Side-chain substitutions in a nanobody designed against a phage coil-containing protein

A tryptophan projects from a helix of the target, a coil-containing protein from an unclassified Caudoviricetes virus, amid a surface of tyrosines, asparagines and charged residues. The binder was a nanobody (VHH) of 119 residues, numbered here sequentially along its chain, as is the target. All structures and binding effects were computed, and however plausible, they remain unmeasured predictions.

Target sequence: MNMNWQEVDFELKRKSEVISALMDEVELLKLDNKGLINYLEWVANSLSYTHPEAHSIADDIYCLLSKHKESEK

Starting design: QVKLQESGGGLVQPGGSLRLSCASSVPISSFDTMGWYRQAPGKQRELVAGINDDGFANYADSVKGRFTISRDDAKNTVFLQMNSLTTEDTAVYYCNAISYSRSGVTHYWGQGTQVTVSS

Predicted starting complex, target first:
């Protein structure tokens, strides 16, 4: 049941390595998500002054972007 | 009440440079995104460059590497630096700002500034 200090030390080092790898993966996912959100905004901007059906799509995209901004706060 | 005023347009030779400015009557931090559109005679208005409130910039393929959009929140101004200009860049350039929320989207437009690239 009880771990000795060598077992605790080994487990802490192992968990530290896993945590570091996960933090790197989280940062990559955050960069990817930010890139997609920025591109989606660019697409909506491109559609904003075109045909009426494109305006509806642009407005839907802006609504989605608004929800995303709210979720990050 | 929101007013966008473009300046810096003019006549320039091919290969030349111009810097456009868009001054806002309100803090530009109040907009979600700002950008530049252009319209040449007989052509559709097209998005040239955009910059959002995080400072992320995007460009049309036709201007990548030649144009740079930037913002100065202290001056309530957005800039477009245009380098290596060609006759294909001749157009009226319009400043645009967009505020969006769950309840709607508001667009603000300037009156435009003429850029003419001619030898």

In the starting model, the tryptophan, target W42, lay against binder L47 and N58. CDR2 faced target N38 and E41, CDR1 reached E41, N45 and K69, and CDR3 ran along the helical stretch from Y62 to E70. Each trial was compared with the reference, the best design up to that point. All substitutions were made in the binder.

(1) With D54S included, the binder was predicted to track the reference closely. D54, in CDR2, had only grazed target K34, and serine made no lasting contact, while binder F56 came to rest against that lysine. The aspartate's charge apparently contributed little in this setting, and the starting design remained the reference.

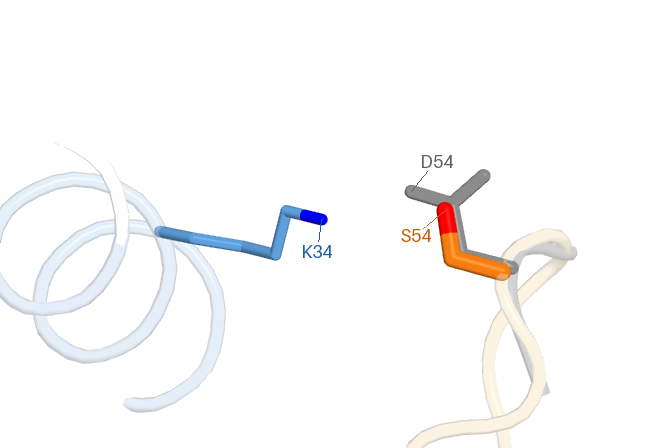
D54S beside target K34, with the old side chain in gray, the new one in orange and target residues in blue. These views use one predicted model apiece and draw its polar contacts as dashes; only those that persist from model to model count as bonds in the text.

(2) The I98V substitution raised predicted affinity and was carried forward. Valine, one methylene group shorter, kept this CDR3 position against target Y62. Elsewhere, binder Y100 gained a backbone hydrogen bond to target K69 and binder F56 met target K34. Binder N52 exchanged its hydrogen bond to target N38 for simple packing, and binder D53 lost its salt bridge to K69. The smaller side chain may have let the loops settle more comfortably.

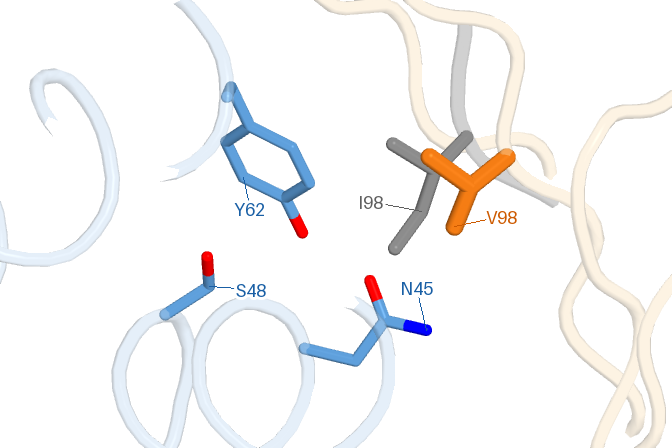
I98V with target N45, S48 and Y62.

(3) The N52Y/Y100E variant was modelled as binding far less tightly than the reference and was discarded. It could not be placed reliably on the target. In the reference, N52 in CDR2 and Y100 in CDR3 both hydrogen-bonded to target E41, and Y100 also lay against target Y62, L65, S66 and K69. Glutamate would bring a like charge near E41, and tyrosine might crowd position 52, but neither effect was isolated.

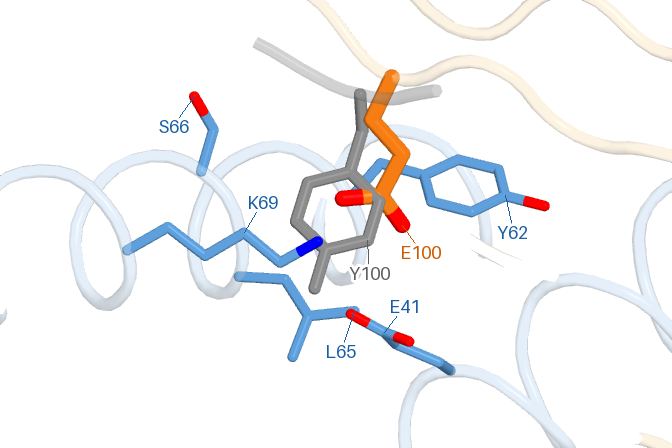
Y100E with target E41, Y62, L65, S66 and K69.

(4) With Y59Q/Y100K, the binder was expected to underperform the reference by a wide margin, and the pair was dropped. Again no dependable binding mode emerged. Y59 in CDR2 had only brushed target W42, so suspicion fell mainly on the loss of Y100. Lysine could in principle pair with target E41, but it lacks the broad ring that had rested among the neighboring target side chains.

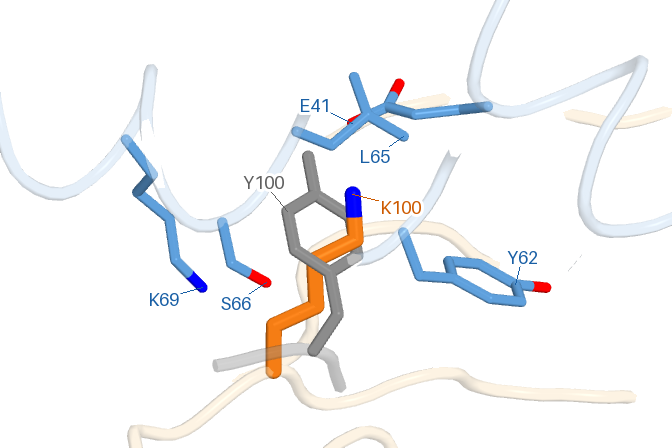
Y100K laid onto the earlier design's pose, with target E41, Y62, L65, S66 and K69.

(5) The G50L/N58Q substitutions boosted predicted affinity, and this variant became the reference. Both lay in CDR2. Glycine had scarcely reached target W42, whereas leucine fitted against E41, W42 and N45, plausibly filling a gap. Glutamine kept the asparagine's contact with W42 and extended to target N38, hydrogen-bonding to its backbone. Among the surrounding shifts, binder A60 met W42, binder D54 formed a salt bridge with target K34, and binder T33 lost its hydrogen bond to N45. The gain could not be apportioned between the substitutions.

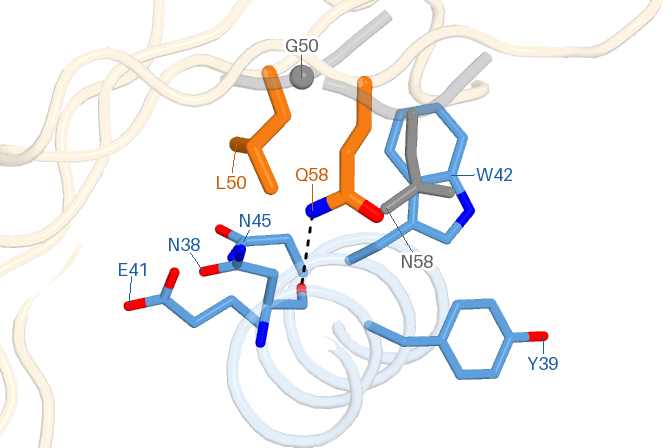
G50L and N58Q with target N38, Y39, E41, W42 and N45.

(6) The F56Q/V105L/H107L variant was computed to bind far less tightly than the reference and was not retained. Q56 in CDR2 still touched target N38, and L105 in CDR3 still touched target Y62. H107, also in CDR3, had lain against target Y49 and hydrogen-bonded to Y62, whereas leucine merely skimmed S48. That was the most visible change, but the missing aromatic ring at 56 or extra bulk at 105 could equally have been responsible.

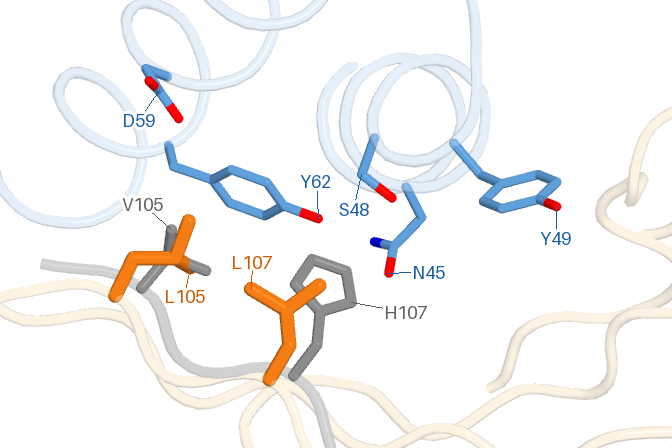
V105L and H107L with target N45, S48, Y49, D59 and Y62.

(7) With L50I/R102L/H107G included, the binder was predicted to outbind the reference, and all three were carried forward. Isoleucine stayed against target E41 and W42 but left N45, which regained its hydrogen bond from binder T33. In CDR3, R102 had touched only target E70, while leucine spread across S66, K67 and E70. G107 gave up the histidine's contacts and only grazed target Y49, so the hydrogen bond to Y62 was evidently dispensable here. In the framework, binder Y37 reached target T50 and binder R45 hydrogen-bonded to the backbone of Y49. Removing the histidine may have allowed a closer approach, although this was not tested alone.

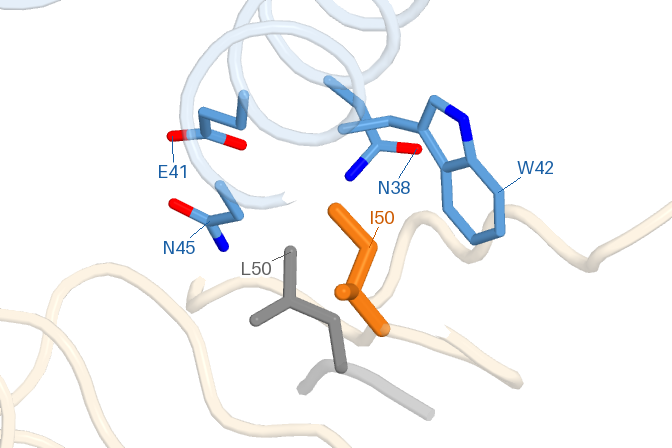
L50I with target N38, E41, W42 and N45.

(8) The S99D substitution left predicted affinity about the same and was not adopted. S99 in CDR3 had no persistent contact, and aspartate formed a salt bridge with target K69. Such pairs often gain little at a protein surface, because both charges must give up favorable interactions with water.

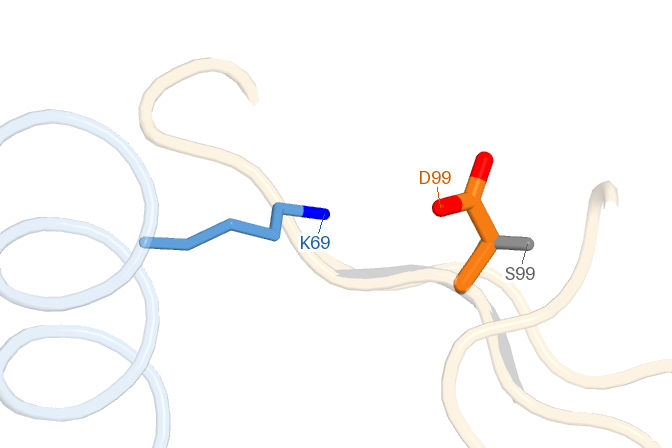
S99D with target K69.

(9) The complex with the Y100N/G107A variant was modelled as far weaker than that of the reference, which stood. Asparagine kept the backbone hydrogen bond to target K69, touched Y62 and hydrogen-bonded to its backbone, but lost the tyrosine's contacts with E41, L65 and S66. Alanine added contact with target Y49. The shrunken footprint at 100 seemed the likelier cause, though a cost from the added methyl group could not be excluded.

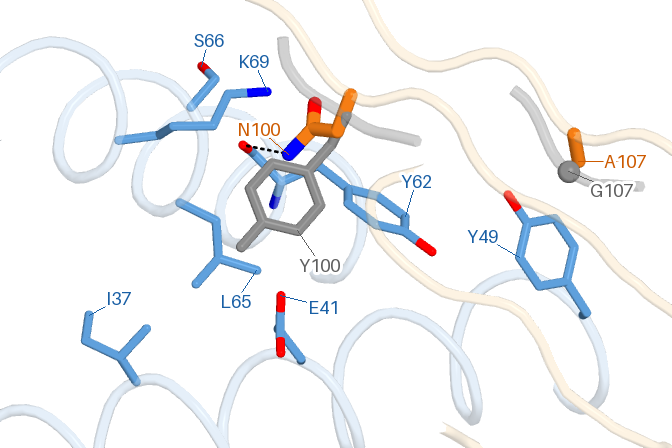
Y100N and G107A with target I37, E41, Y49, Y62, L65, S66 and K69.

(10) With T33A alone, the binder was expected to fall far short of the reference, so threonine stayed. This CDR1 residue had rested against target E41 and hydrogen-bonded to N45, and alanine kept neither contact. Because trial 5 had improved despite losing that hydrogen bond, the threonine's close fit probably mattered as well as its hydroxyl group.

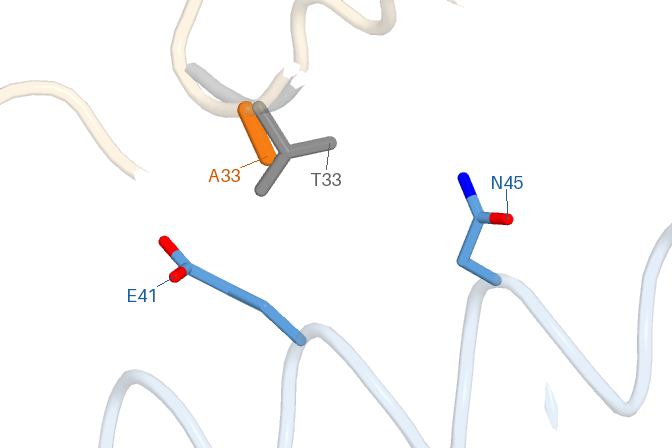
T33A with target E41 and N45.

(11) The N52I substitution compromised predicted affinity and was rejected. Asparagine had touched target N38 and donated a hydrogen bond to E41, whereas isoleucine only leaned against E41. Replacing an amide with a hydrocarbon of similar size presumably left the target's carboxylate partly covered and short of a polar partner.

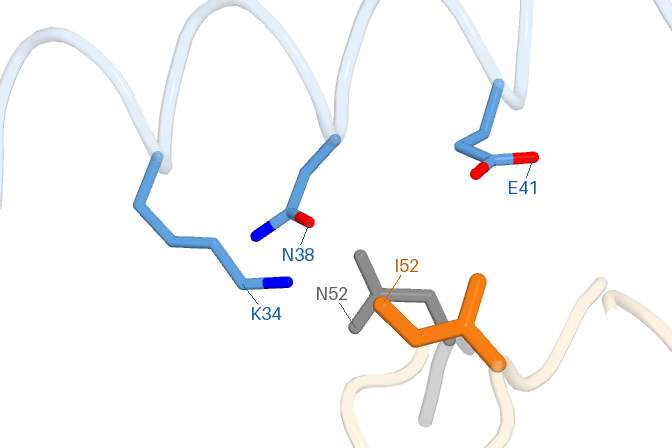
N52I with target K34, N38 and E41.

(12) The D32L/T33S/F56H variant was predicted to bind far less tightly than the reference and was set aside. No trustworthy arrangement of the complex was obtained. The substitutions removed the CDR1 charge that had paired with target K69, the methyl group of T33, and the phenyl ring that had covered target K34, G35 and N38. Any of these might have contributed, and the contacts could not distinguish among them.

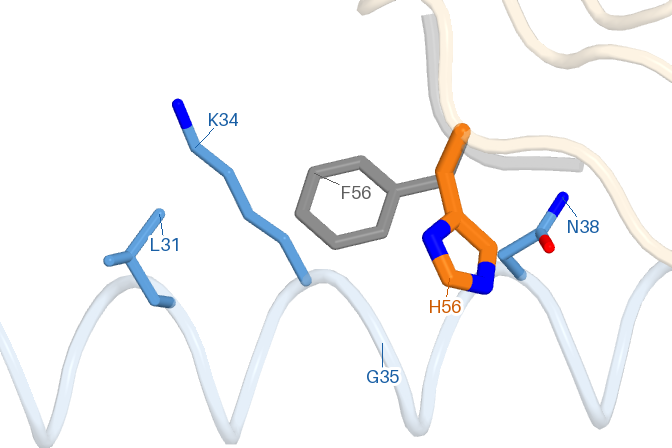
F56H laid onto the earlier design's pose, with target L31, K34, G35 and N38.

(13) With T106D included, the binder was expected to perform much like the reference, which was kept. Threonine and aspartate alike made only glancing contact with target Y49. This CDR3 position apparently lay far enough from the interface to accept a charge.

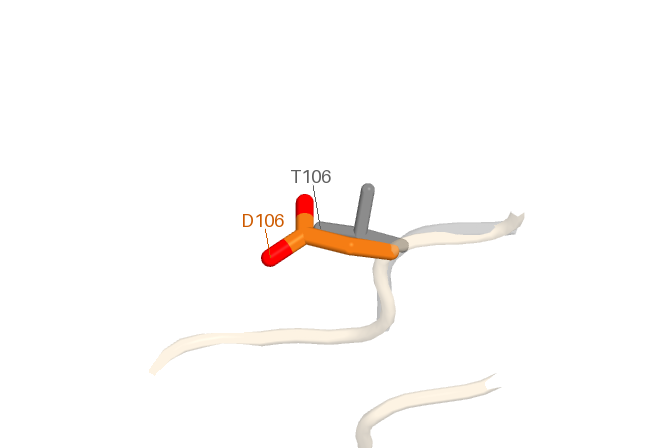
T106D, with no target residue close enough to be drawn.

(14) The I50L/S99D substitutions spared predicted affinity without improving it, and neither was kept. Leucine added target N45 to the contacts with E41 and W42, and D99 again paired with target K69. Since S99D alone had been neutral, leucine and isoleucine appeared interchangeable at 50. By inference, the gain in trial 7 owed more to one or both of its CDR3 substitutions.

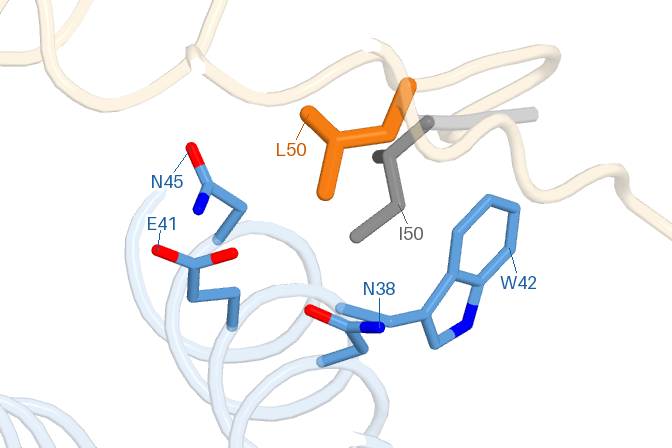
I50L with target N38, E41, W42 and N45.

(15) The F56W variant was modelled as binding about as tightly as the reference and did not replace it. Tryptophan preserved the contacts with target K34, G35 and N38, including the backbone hydrogen bond to N38, and also reached L31. Phenylalanine seemingly covered the useful part of this patch already.

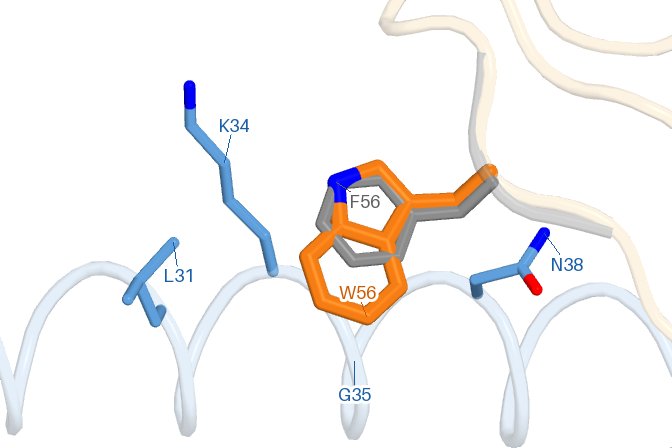
F56W with target L31, K34, G35 and N38.

(16) With Y100G, the binder was predicted to underperform the reference severely, and tyrosine was retained. Glycine lost the hydrogen bonds to target E41 and K69 and the packing around the ring, leaving only a faint contact with S66. A salt bridge from binder D53 to K69 did not compensate. This single substitution isolated the importance of Y100, probably as a bridge between two helical stretches of the target, though glycine may also have loosened the loop.

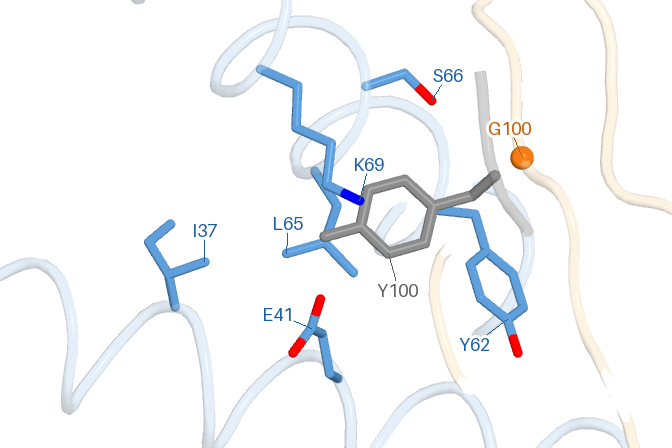
Y100G with target I37, E41, Y62, L65, S66 and K69.

(17) The I50L/A57P/S99D substitutions left predicted affinity essentially unchanged and were not carried forward. Leucine again met target E41, W42 and N45. A57 in CDR2 had only brushed target N38, and proline made no stable contact. This time D99 did not hold its salt bridge to target K69, consistent with that pairing being marginal.

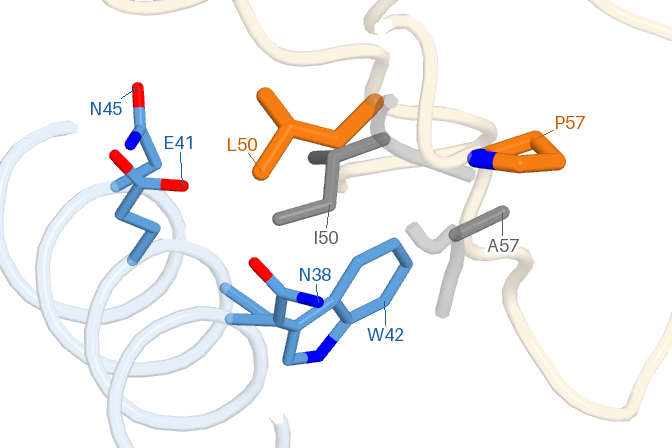
I50L and A57P with target N38, E41, W42 and N45.

The best design overall was that of trial 7, which differed from the start by G50I/N58Q/I98V/R102L/H107G. It was predicted to bind far better than the starting design, and its interface was modelled with confidence.

Final design: QVKLQESGGGLVQPGGSLRLSCASSVPISSFDTMGWYRQAPGKQRELVAIINDDGFAQYADSVKGRFTISRDDAKNTVFLQMNSLTTEDTAVYYCNAVSYSLSGVTGYWGQGTQVTVSS

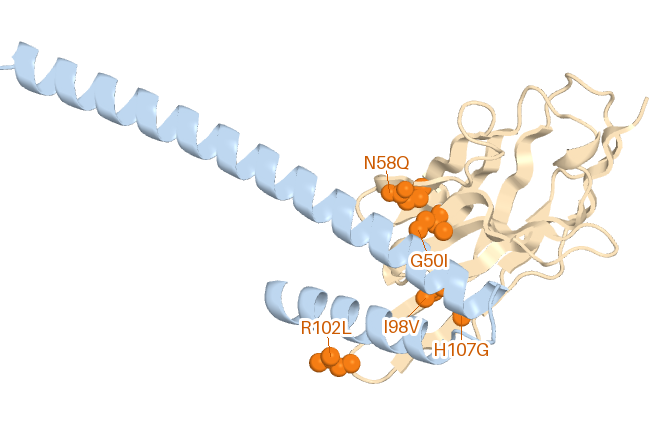
The whole final complex, with the target in pale blue, the binder in pale orange and the side chains that differ from the start as orange spheres.

The predictions favored a binder that surrounded target E41 with well-fitted, partly polar side chains: tyrosine at 100, spanning from E41 to Y62, L65, S66 and K69; threonine at 33, also hydrogen-bonded to N45; and asparagine at 52. Around target W42, they favored leucine or isoleucine at 50 together with glutamine at 58, beside the untested framework residue L47. Phenylalanine and tryptophan served equally at 56, over target K34, G35 and N38. In CDR3, valine was preferred to isoleucine at 98, against target Y62, while leucine at 102 and glycine at 107 were favored as part of a combined change.

The predictions disfavored every variant that replaced Y100, as well as alanine at 33 and isoleucine at 52. Variants with a polar side chain at 56 also fared poorly, though always alongside other substitutions. Adding or removing peripheral charges at 54, 99 and 106 brought no predicted benefit, so close fit and the hydrogen bonds around E41 appeared to count for more than additional salt bridges.